A glutamine near the end of a helix stands out at this site, ringed by hydrogen bonds from four antibody residues. The target is a thiamine-binding protein domain-containing protein from the PVC group, and the binder is an antibody Fv. All structures and binding outcomes here are computed, and none has been measured.

Target: MIIQAEVSFYPLRTEAVGIEVNRFLTSLRQSGLQVQTGSMSSRITGELAEVFAALTDAFSEVAVHSEGVLVVKASNACPPAGD

Starting design: VH: QVQLVQSGAEVKKPGSSVKVSCKASGGDFTSYNLGWVRQAPGQGLEWVGSVNTFTGRPNYARKFQGRVTITADKSSNIAYMELTSLRFEDTAVYYCARYEQIINEEEQKYYQGPMAVWGQGTTVTVSS VL: QSALTQPPSASGSPGQSVTISCTGTYNDIGYNNYVSWYQQHAGKVPKLMIFEVSKRPSGVPDRFSGSKSGNTASLTVSGLQAEDEADYYCSSRISSSRKYVFGGGTKLTVL

The predicted pose of the binder on its target:
């Protein structure tokens, strides 16, 4: 099942916000899935299990260093054309 | 620059297992993913699977699911491919290769690209 | 058995142009999947010649070009030279699953 997910990661109680966001994005970008980075969020498209595996890995990577909030909006409706 | 050096040739009996290694040098091992491709004698290239060298997460071709295990050891910069329950048709040269990370700056898209750097190959022969 | 279909062979004389096709399904080629082409001389490892449908890595001559229309990708070798005699494989990256598929290969003979 192909899904699209819009994701945002918000580090908490740290002055190193940019470093932790970049650590999350670096892990996500190496997942092998296509990642499109926007100004406020990132978009990922792929098989359901593959998308959530990539999110699990990216969150786990930052959780070693900081607390944070991961927000995920996932849909199986109307996959984007021409991606 | 990245170089990939693979372990030597193996001769195996049907039903046994083989584990091929791929040592990476000349770069940051965890900054790129590795794939495995095989080629049976006189035949074409066949994708076996890949591993995320940063997380250790593998991805397998459906044909090999259940028989293949692909791993990465960050401490030694070595990736491994293990194939179990060997059959005669598993006789092939097995290549490891490095994926390129592609950035499309116009669309701010990041994705895994082609295999640009290849190991020398490891011949695995399955015979009785 | 290959997910992508290539002609088993192609040939041309020195100086001519040859086009090798690579046909798959909409999900394998026709969707916005990137196609790559690999050259393999006998006894050698594969070498990347084209990626992202039509881009050449540094060091690949511009007489190698790639294109895609519908469910078919094409590699064109112009100004054919003796050293172009090799096997050529297309490959598609399936963007949704991180999986790769290869064509069956085309043996290019320079006459």
């Amino acid at each position: 099942m192909i899904i699209q997910a819009e994701v945002s990661f918000y580090p908490l109680r740290t002055e190193a916000v940019g470093i932790e966001v970049n650590r999350f994005l670096t892990s996500l970008r190496q997942s092998g899935l296509q990642v499109q980075t926007g100004s406020m969020s990132s978009r990922i498209t792929g098989e359901l299990a593959e998308v959530f595996a990539a999110l699990t890995d990216a969150f786990s990577e930052v959780a070693v260093h900081s607390e944070g909030v991961l927000v995920v909006k996932a849909s199986n409706a109307c996959p984007p054309a021409g991606d | 620059q990245v170089q990939l050096v693979q372990s030597g040739a193996e001769v195996k009996k049907p039903g046994s297992s083989v584990k091929v290694s791929c040592k990476a040098s000349g770069g940051d091992f965890t900054s790129y993913n590795l794939g495995w491709v095989r080629q049976a004698p006189g035949q074409g290239l066949e994708w076996v699977g890949s591993v995320n060298t940063f997380t250790g997460r593998p991805n397998y071709a459906r044909k090999f699911q259940g028989r293949v295990t692909i791993t990465a050891d960050k401490s030694s910069n070595i990736a491994y491919m293990e194939l179990t329950s060997l059959r005669f048709e598993d006789t092939a040269v097995y290549y490891c290769a490095r994926y390129e990370q592609i950035i499309n700056e116009e669309e701010q898209k990041y994705y895994q690209g082609p295999m640009a750097v290849w190991g020398q190959g490891t011949t695995v022969t399955v015979s009785s | 058995q290959s997910a992508l279909t290539q002609p088993p062979s192609a040939s041309g004389s020195p100086g001519q142009s040859v086009t090798i096709s690579c046909t798959g399904t909409y999900n394998d080629i026709g969707y916005n999947n990137y196609v790559s082409w690999y050259q393999q001389h006998a006894g050698k490892v594969p070498k990347l010649m084209i990626f992202e449908v039509s881009k050449r890595p540094s060091g690949v001559p511009d007489r190698f070009s790639g294109s895609k229309s519908g469910n078919t990708a094409s590699l064109t070798v112009s100004g054919l030279q003796a050293e172009d005699e090799a096997d050529y494989y297309c490959s598609s990256r399936i963007s949704s699953s991180r999986k790769y598929v290869f064509g069956g290969g085309t043996k290019l003979t320079v006459l």

Numbering runs sequentially along each chain, not by an antibody scheme. The glutamine is target Q30, held by heavy-chain T30, N33, N52 and T53. CDR-H3 pairs with the target strand from V35 to T37, while CDR-L3 reaches target G32 and E47. The starting design is the running best until a variant outranks it.

Heavy-chain Q112->N shortens a CDR-H3 residue resting against target G32. Predicted affinity falls. The asparagine still meets G32, but heavy-chain K109 loses its salt bridge to target D83, suggesting that the effect spreads beyond the mutated position.

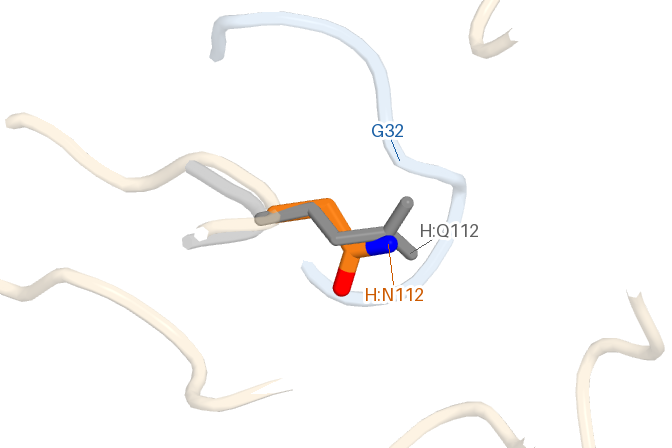
Heavy-chain Q112->N beside target G32, with the old side chain gray, the new one orange and the target's residues blue. Throughout, dashed lines are the polar contacts of just the one model drawn; some don't hold up in repeat predictions, and the text doesn't count them.

Heavy-chain Q101->D replaces a CDR-H3 amide that hydrogen-bonds to the backbone of target R29. The variant ranks far lower, and no reliable complex emerges. Aspartate is shorter and cannot donate a hydrogen bond to a backbone carbonyl, which probably outweighs any attraction to the arginine.

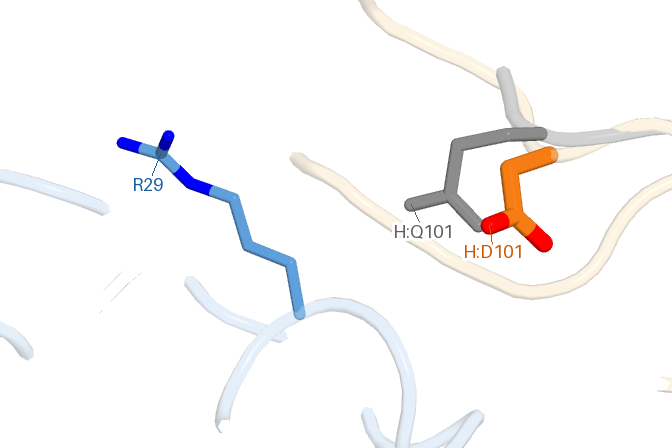
Heavy-chain Q101->D beside target R29.

Heavy-chain Y110->L changes a CDR-H3 residue that lies against target R29 and pairs, backbone to backbone, with target V35. Predicted affinity falls steeply, leaving the binding geometry uncertain. Leucine may lack the broad, flat face that suits an arginine neighbour.

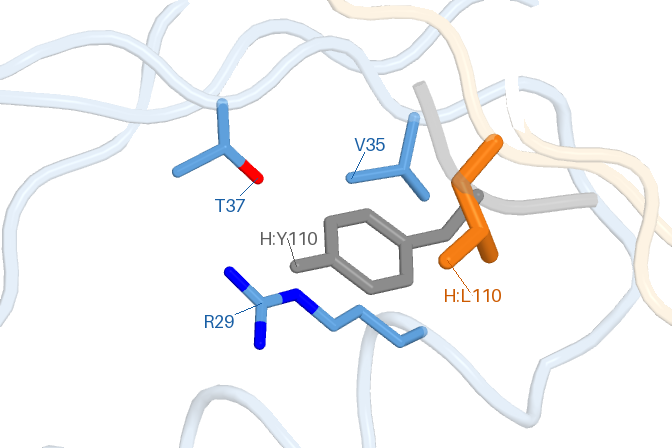
Heavy-chain Y110->L with target R29, V35 and T37.

Heavy-chain Y110->R puts a positive charge in place of the same tyrosine, beside target R29 and V35. This is expected to hurt badly, and the antibody cannot be placed with confidence. Losing the ring is the likely shared problem, perhaps compounded here by repulsion from R29.

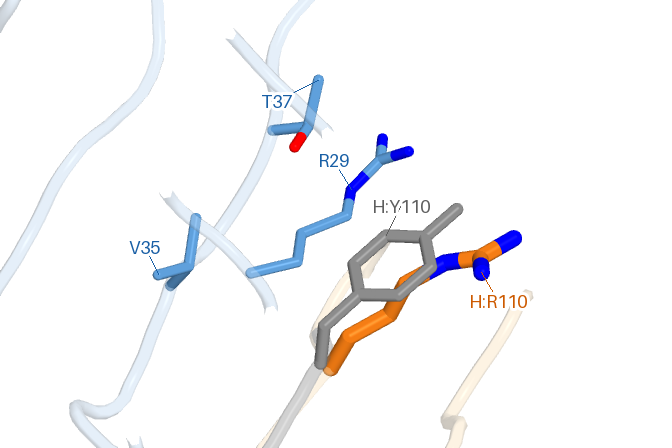
Heavy-chain Y110->R with target R29, V35 and T37.

In CDR-H2, heavy-chain F54->V removes a ring that contacts target S27 and E61. The ranking is essentially unchanged, so phenylalanine stays. Valine only grazes target Q30. Giving up the ring's contacts so cheaply suggests that they offer little net benefit on this polar patch.

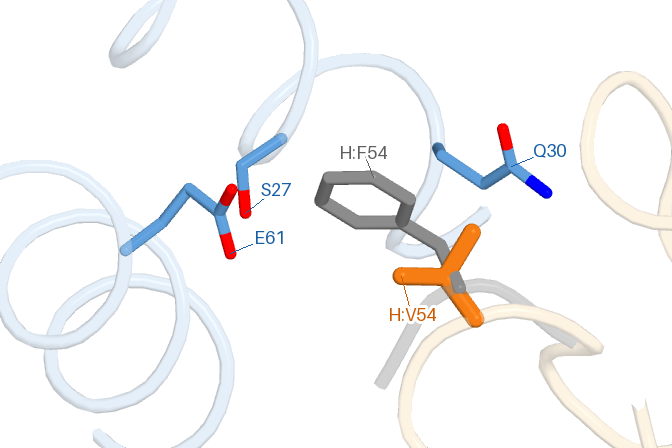
Heavy-chain F54->V among target S27, Q30 and E61.

Heavy-chain R57->Y replaces the CDR-H2 arginine that leans on target A53 and forms a salt bridge with target D57. Predicted affinity falls sharply, with no dependable arrangement of the partners. Tyrosine offers bulk but no positive charge, which this acidic helix face appears to favor.

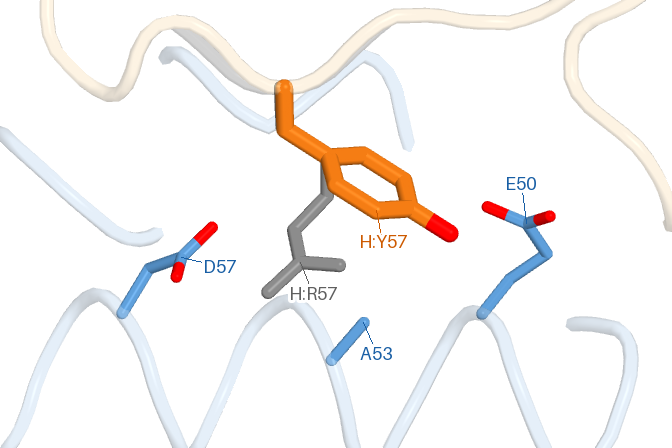
Heavy-chain R57->Y, laid onto the earlier design's pose, with target E50, A53 and D57.

Heavy-chain N33->H alters a CDR-H1 residue that hydrogen-bonds to both the backbone and side chain of target Q30. The variant ranks lower. Histidine keeps only the backbone bond, heavy-chain T30 and T53 lose their bonds to Q30, and heavy-chain F54 leaves target S27. The larger ring probably disturbs a closely fitted network.

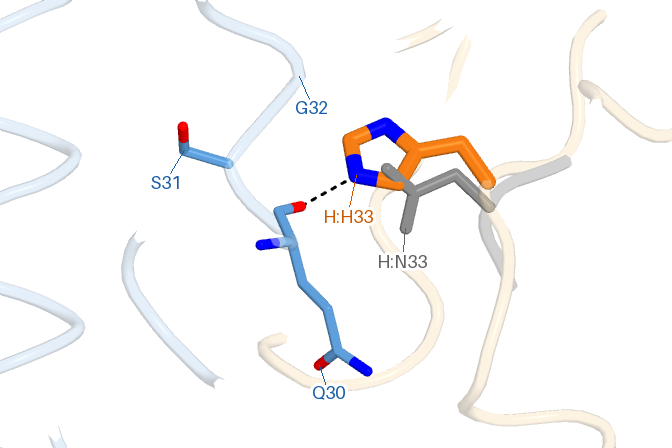
Heavy-chain N33->H near target Q30, S31 and G32.

Heavy-chain Q108->L changes a CDR-H3 residue that rests on target T37 and shares a backbone hydrogen bond with it. The mutation is expected to hurt. Both contacts survive, while light-chain Y31 gains contact with target A81 and heavy-chain K109 loses its bridge to target D83. These mixed changes offer no clear explanation.

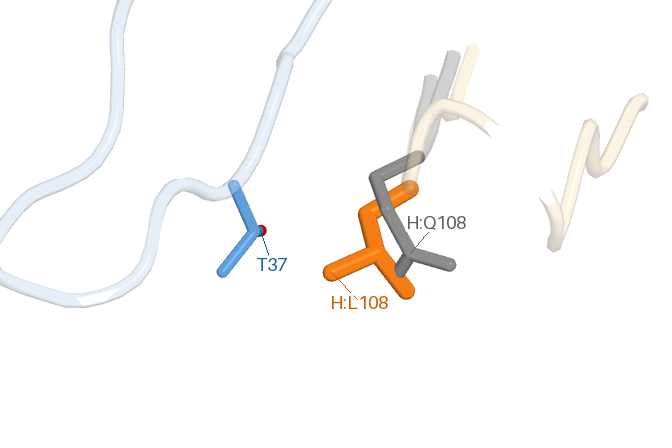
Heavy-chain Q108->L against target T37.

Light-chain S97->T adds a methyl group to a CDR-L3 residue that just brushes target E47. Predicted affinity rises, and this becomes the running best. Threonine itself only skims target E47 and E50, but heavy-chain Q112 gains a backbone hydrogen bond with target G32. Target D83 trades its bridge to heavy-chain K109 for one to light-chain R93, and its backbone bonds to light-chain Y34. The benefit may therefore be indirect, through the seating of nearby loops.

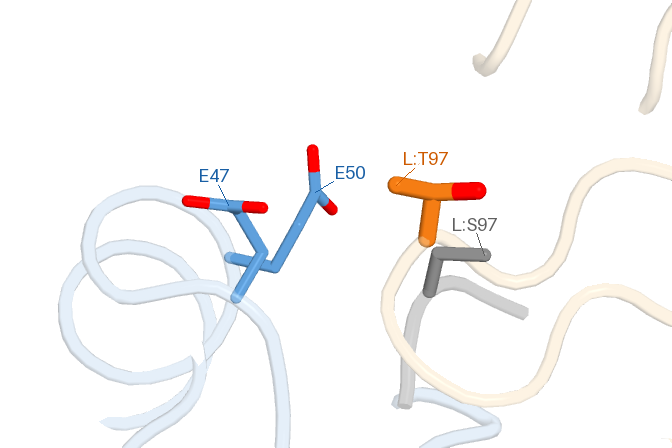
Light-chain S97->T near target E47 and E50.

On that background, heavy-chain N33->R puts a long, charged side chain where asparagine bonds twice to target Q30. Predicted affinity falls. Arginine still bonds to Q30, partly through its own backbone, but heavy-chain N52 shifts its hydrogen bond to target S27, and heavy-chain Q112 loses its bond to target G32. As with histidine, extra bulk seems to rearrange the network.

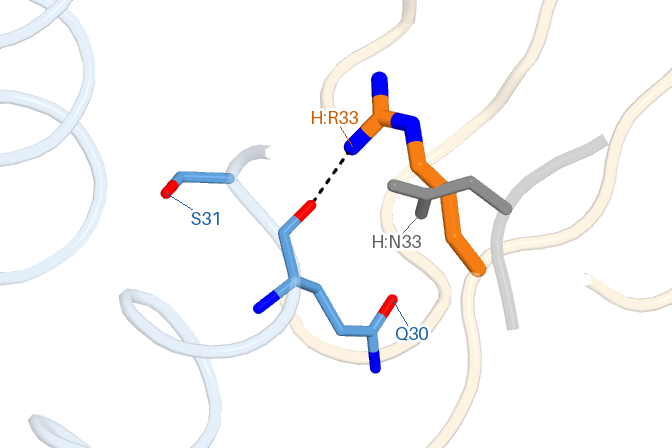
Heavy-chain N33->R beside target Q30 and S31.

Heavy-chain Y110->L returns, now alongside light-chain T97, again replacing the tyrosine that contacts target R29 and V35. It ranks far lower and yields no trustworthy complex. The light-chain gain apparently cannot make up for the missing ring.

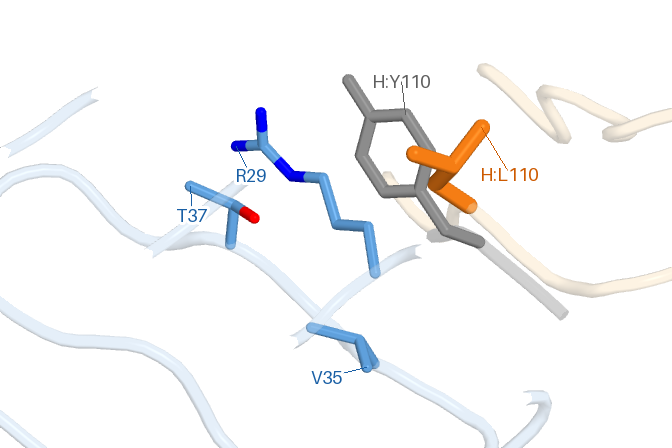
Heavy-chain Y110->L with target R29, V35 and T37.

Heavy-chain Y110->N offers target R29 and V35 a small amide in the tyrosine's place. This is expected to hurt severely, and the model cannot settle on a placement. With hydrophobic, charged and polar replacements all faring poorly, the tyrosine plausibly both covers R29 and steadies the backbone pairing.

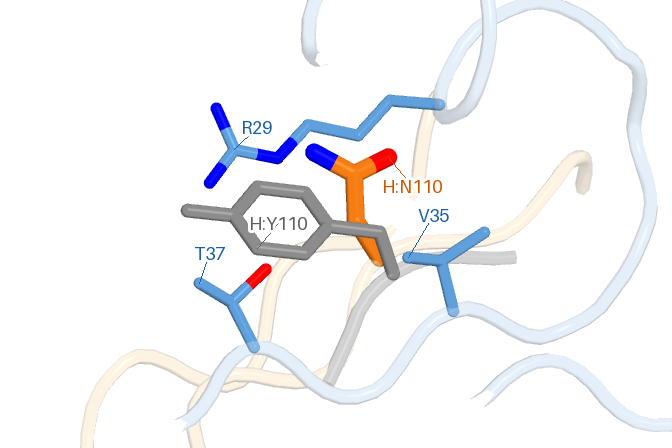
Heavy-chain Y110->N with target R29, V35 and T37.

Heavy-chain T55->D changes a CDR-H2 threonine that sits against target D57. Predicted affinity falls a long way, and the new contacts cannot be read reliably. Repulsion between neighbouring carboxylates is the likely cause, with target E61 also nearby.

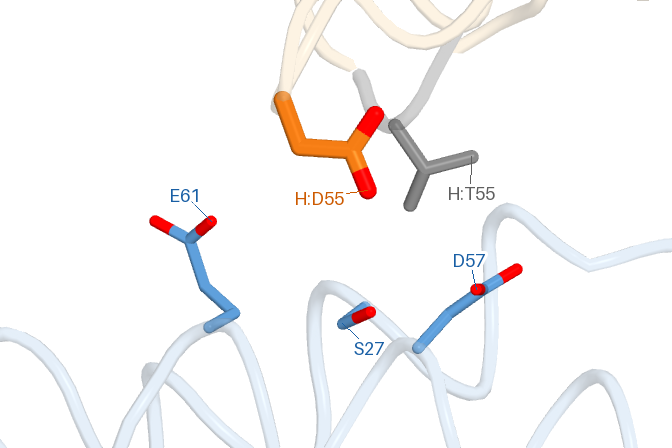
Heavy-chain T55->D among target S27, D57 and E61.

Light-chain Y34->N shrinks a CDR-L1 residue that touches target D83 and hydrogen-bonds to its backbone. The variant ranks about level and is not kept. Asparagine scarcely reaches D83, and contacts elsewhere with target I2, G32 and G82 are lost. Holding the target's C-terminus may be worth little, as chain ends are often mobile.

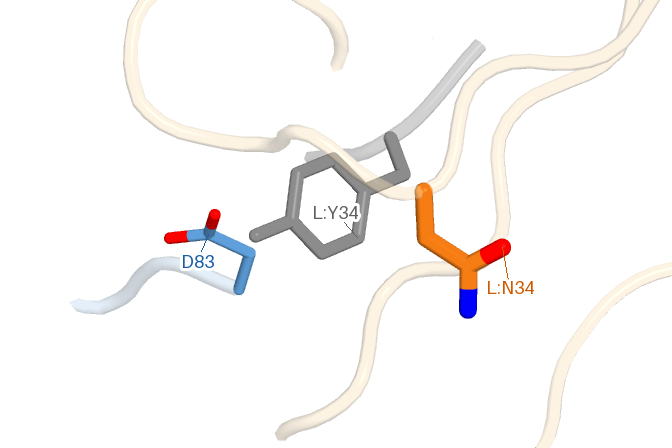
Light-chain Y34->N beside target D83.

Heavy-chain F54->L swaps the ring lying against target S27 and E61 for a branched aliphatic group. Predicted affinity rises greatly, and the mutation joins light-chain T97 in the running best. Leucine nestles against target S27 and Q30, while light-chain Y34 and R93 lose their bonds to target D83. Leucine probably fits this helix surface better than the rigid ring, with reach that valine lacks.

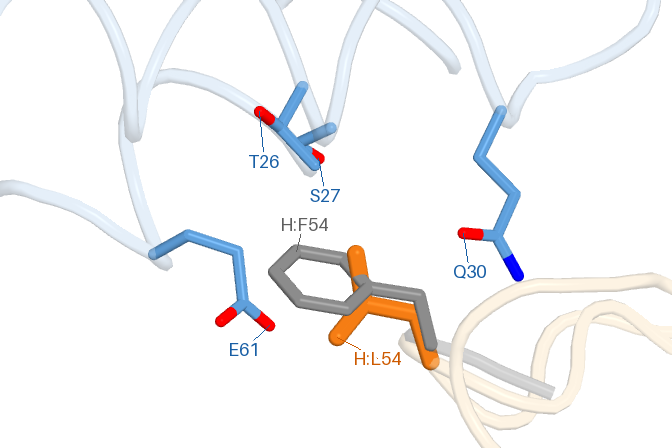
Heavy-chain F54->L among target T26, S27, Q30 and E61.

Light-chain S95->I enlarges a CDR-L3 residue in glancing contact with target L33. The variant ranks lower. Isoleucine makes no more of L33 than serine does. Heavy-chain N33 gains packing against target Q30 and light-chain Y34 bonds to target Q34, but heavy-chain L54 leaves Q30 and heavy-chain Q112 loses its bond to target G32. The added bulk may shift the loops without burying useful surface.

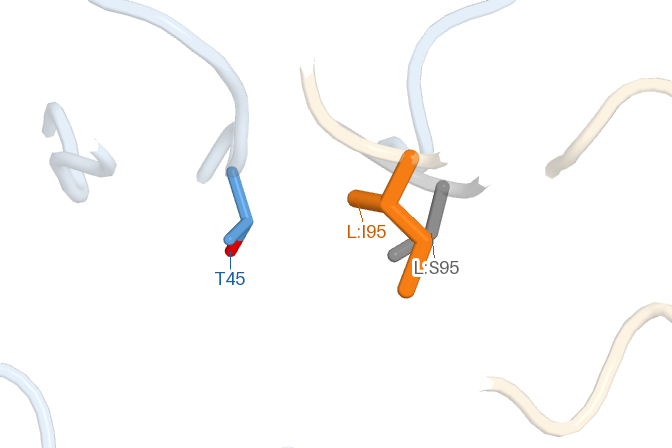
Light-chain S95->I near target T45.

Light-chain R98->N replaces a CDR-L3 arginine that bonds to the backbone of target S31, covers target G32 and L33, and forms a salt bridge with target E50. The mutation is expected to help and is carried forward. Asparagine retains only the G32 contact, so its contacts do not explain the gain. Possibly, ordering and desolvating the arginine costs more than its bonds repay.

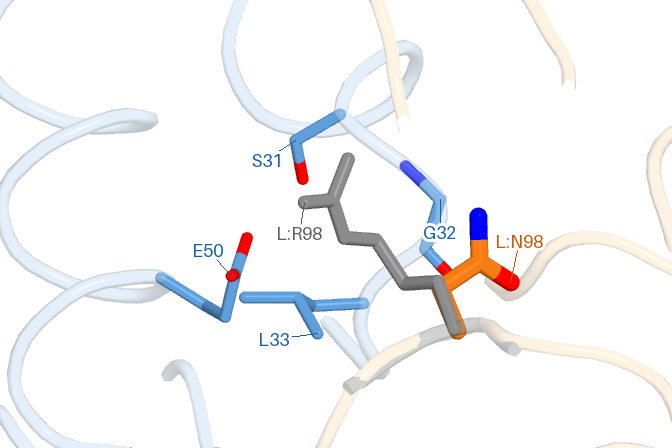
Light-chain R98->N with target S31, G32, L33 and E50.

The overall best design combines heavy-chain F54->L with light-chain S97->T/R98->N. It ranks far higher than the start, and its interface is predicted with confidence.

Final design: VH: QVQLVQSGAEVKKPGSSVKVSCKASGGDFTSYNLGWVRQAPGQGLEWVGSVNTLTGRPNYARKFQGRVTITADKSSNIAYMELTSLRFEDTAVYYCARYEQIINEEEQKYYQGPMAVWGQGTTVTVSS VL: QSALTQPPSASGSPGQSVTISCTGTYNDIGYNNYVSWYQQHAGKVPKLMIFEVSKRPSGVPDRFSGSKSGNTASLTVSGLQAEDEADYYCSSRISSTNKYVFGGGTKLTVL

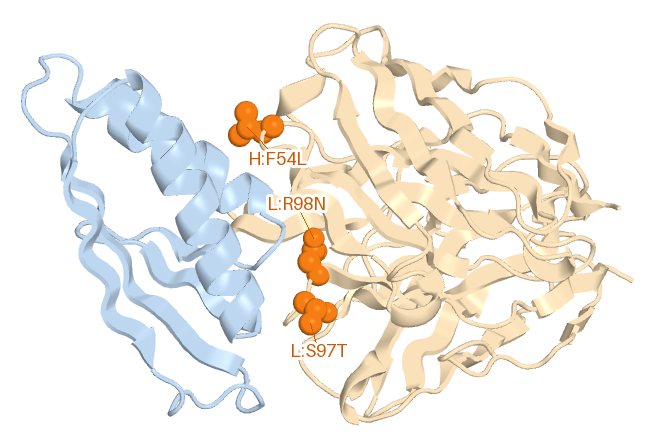
The whole final complex, with the target pale blue, the binder pale orange and the side chains that differ from the start as orange spheres.

Against this target, the predictions favor a compact polar network around target Q30, with asparagine at heavy-chain 33 and a medium-sized aliphatic residue, leucine, at heavy-chain 54. They favor CDR-H3 backbone pairing with target V35 and T37, supported by tyrosine at heavy-chain 110 and glutamines at heavy-chain 101, 108 and 112. Opposite target D57, they prefer positive heavy-chain R57 and neutral heavy-chain T55. In CDR-L3, modest polar side chains do best among those tried: light-chain S95, T97 and N98.

The predictions disfavor extra bulk at heavy-chain 33 or light-chain 95, aspartate at heavy-chain 55 or 101, and loss of the ring at heavy-chain 110. Salt bridges need judging individually: the one to target D57 appears important, while the best design does without those to target E50 and D83.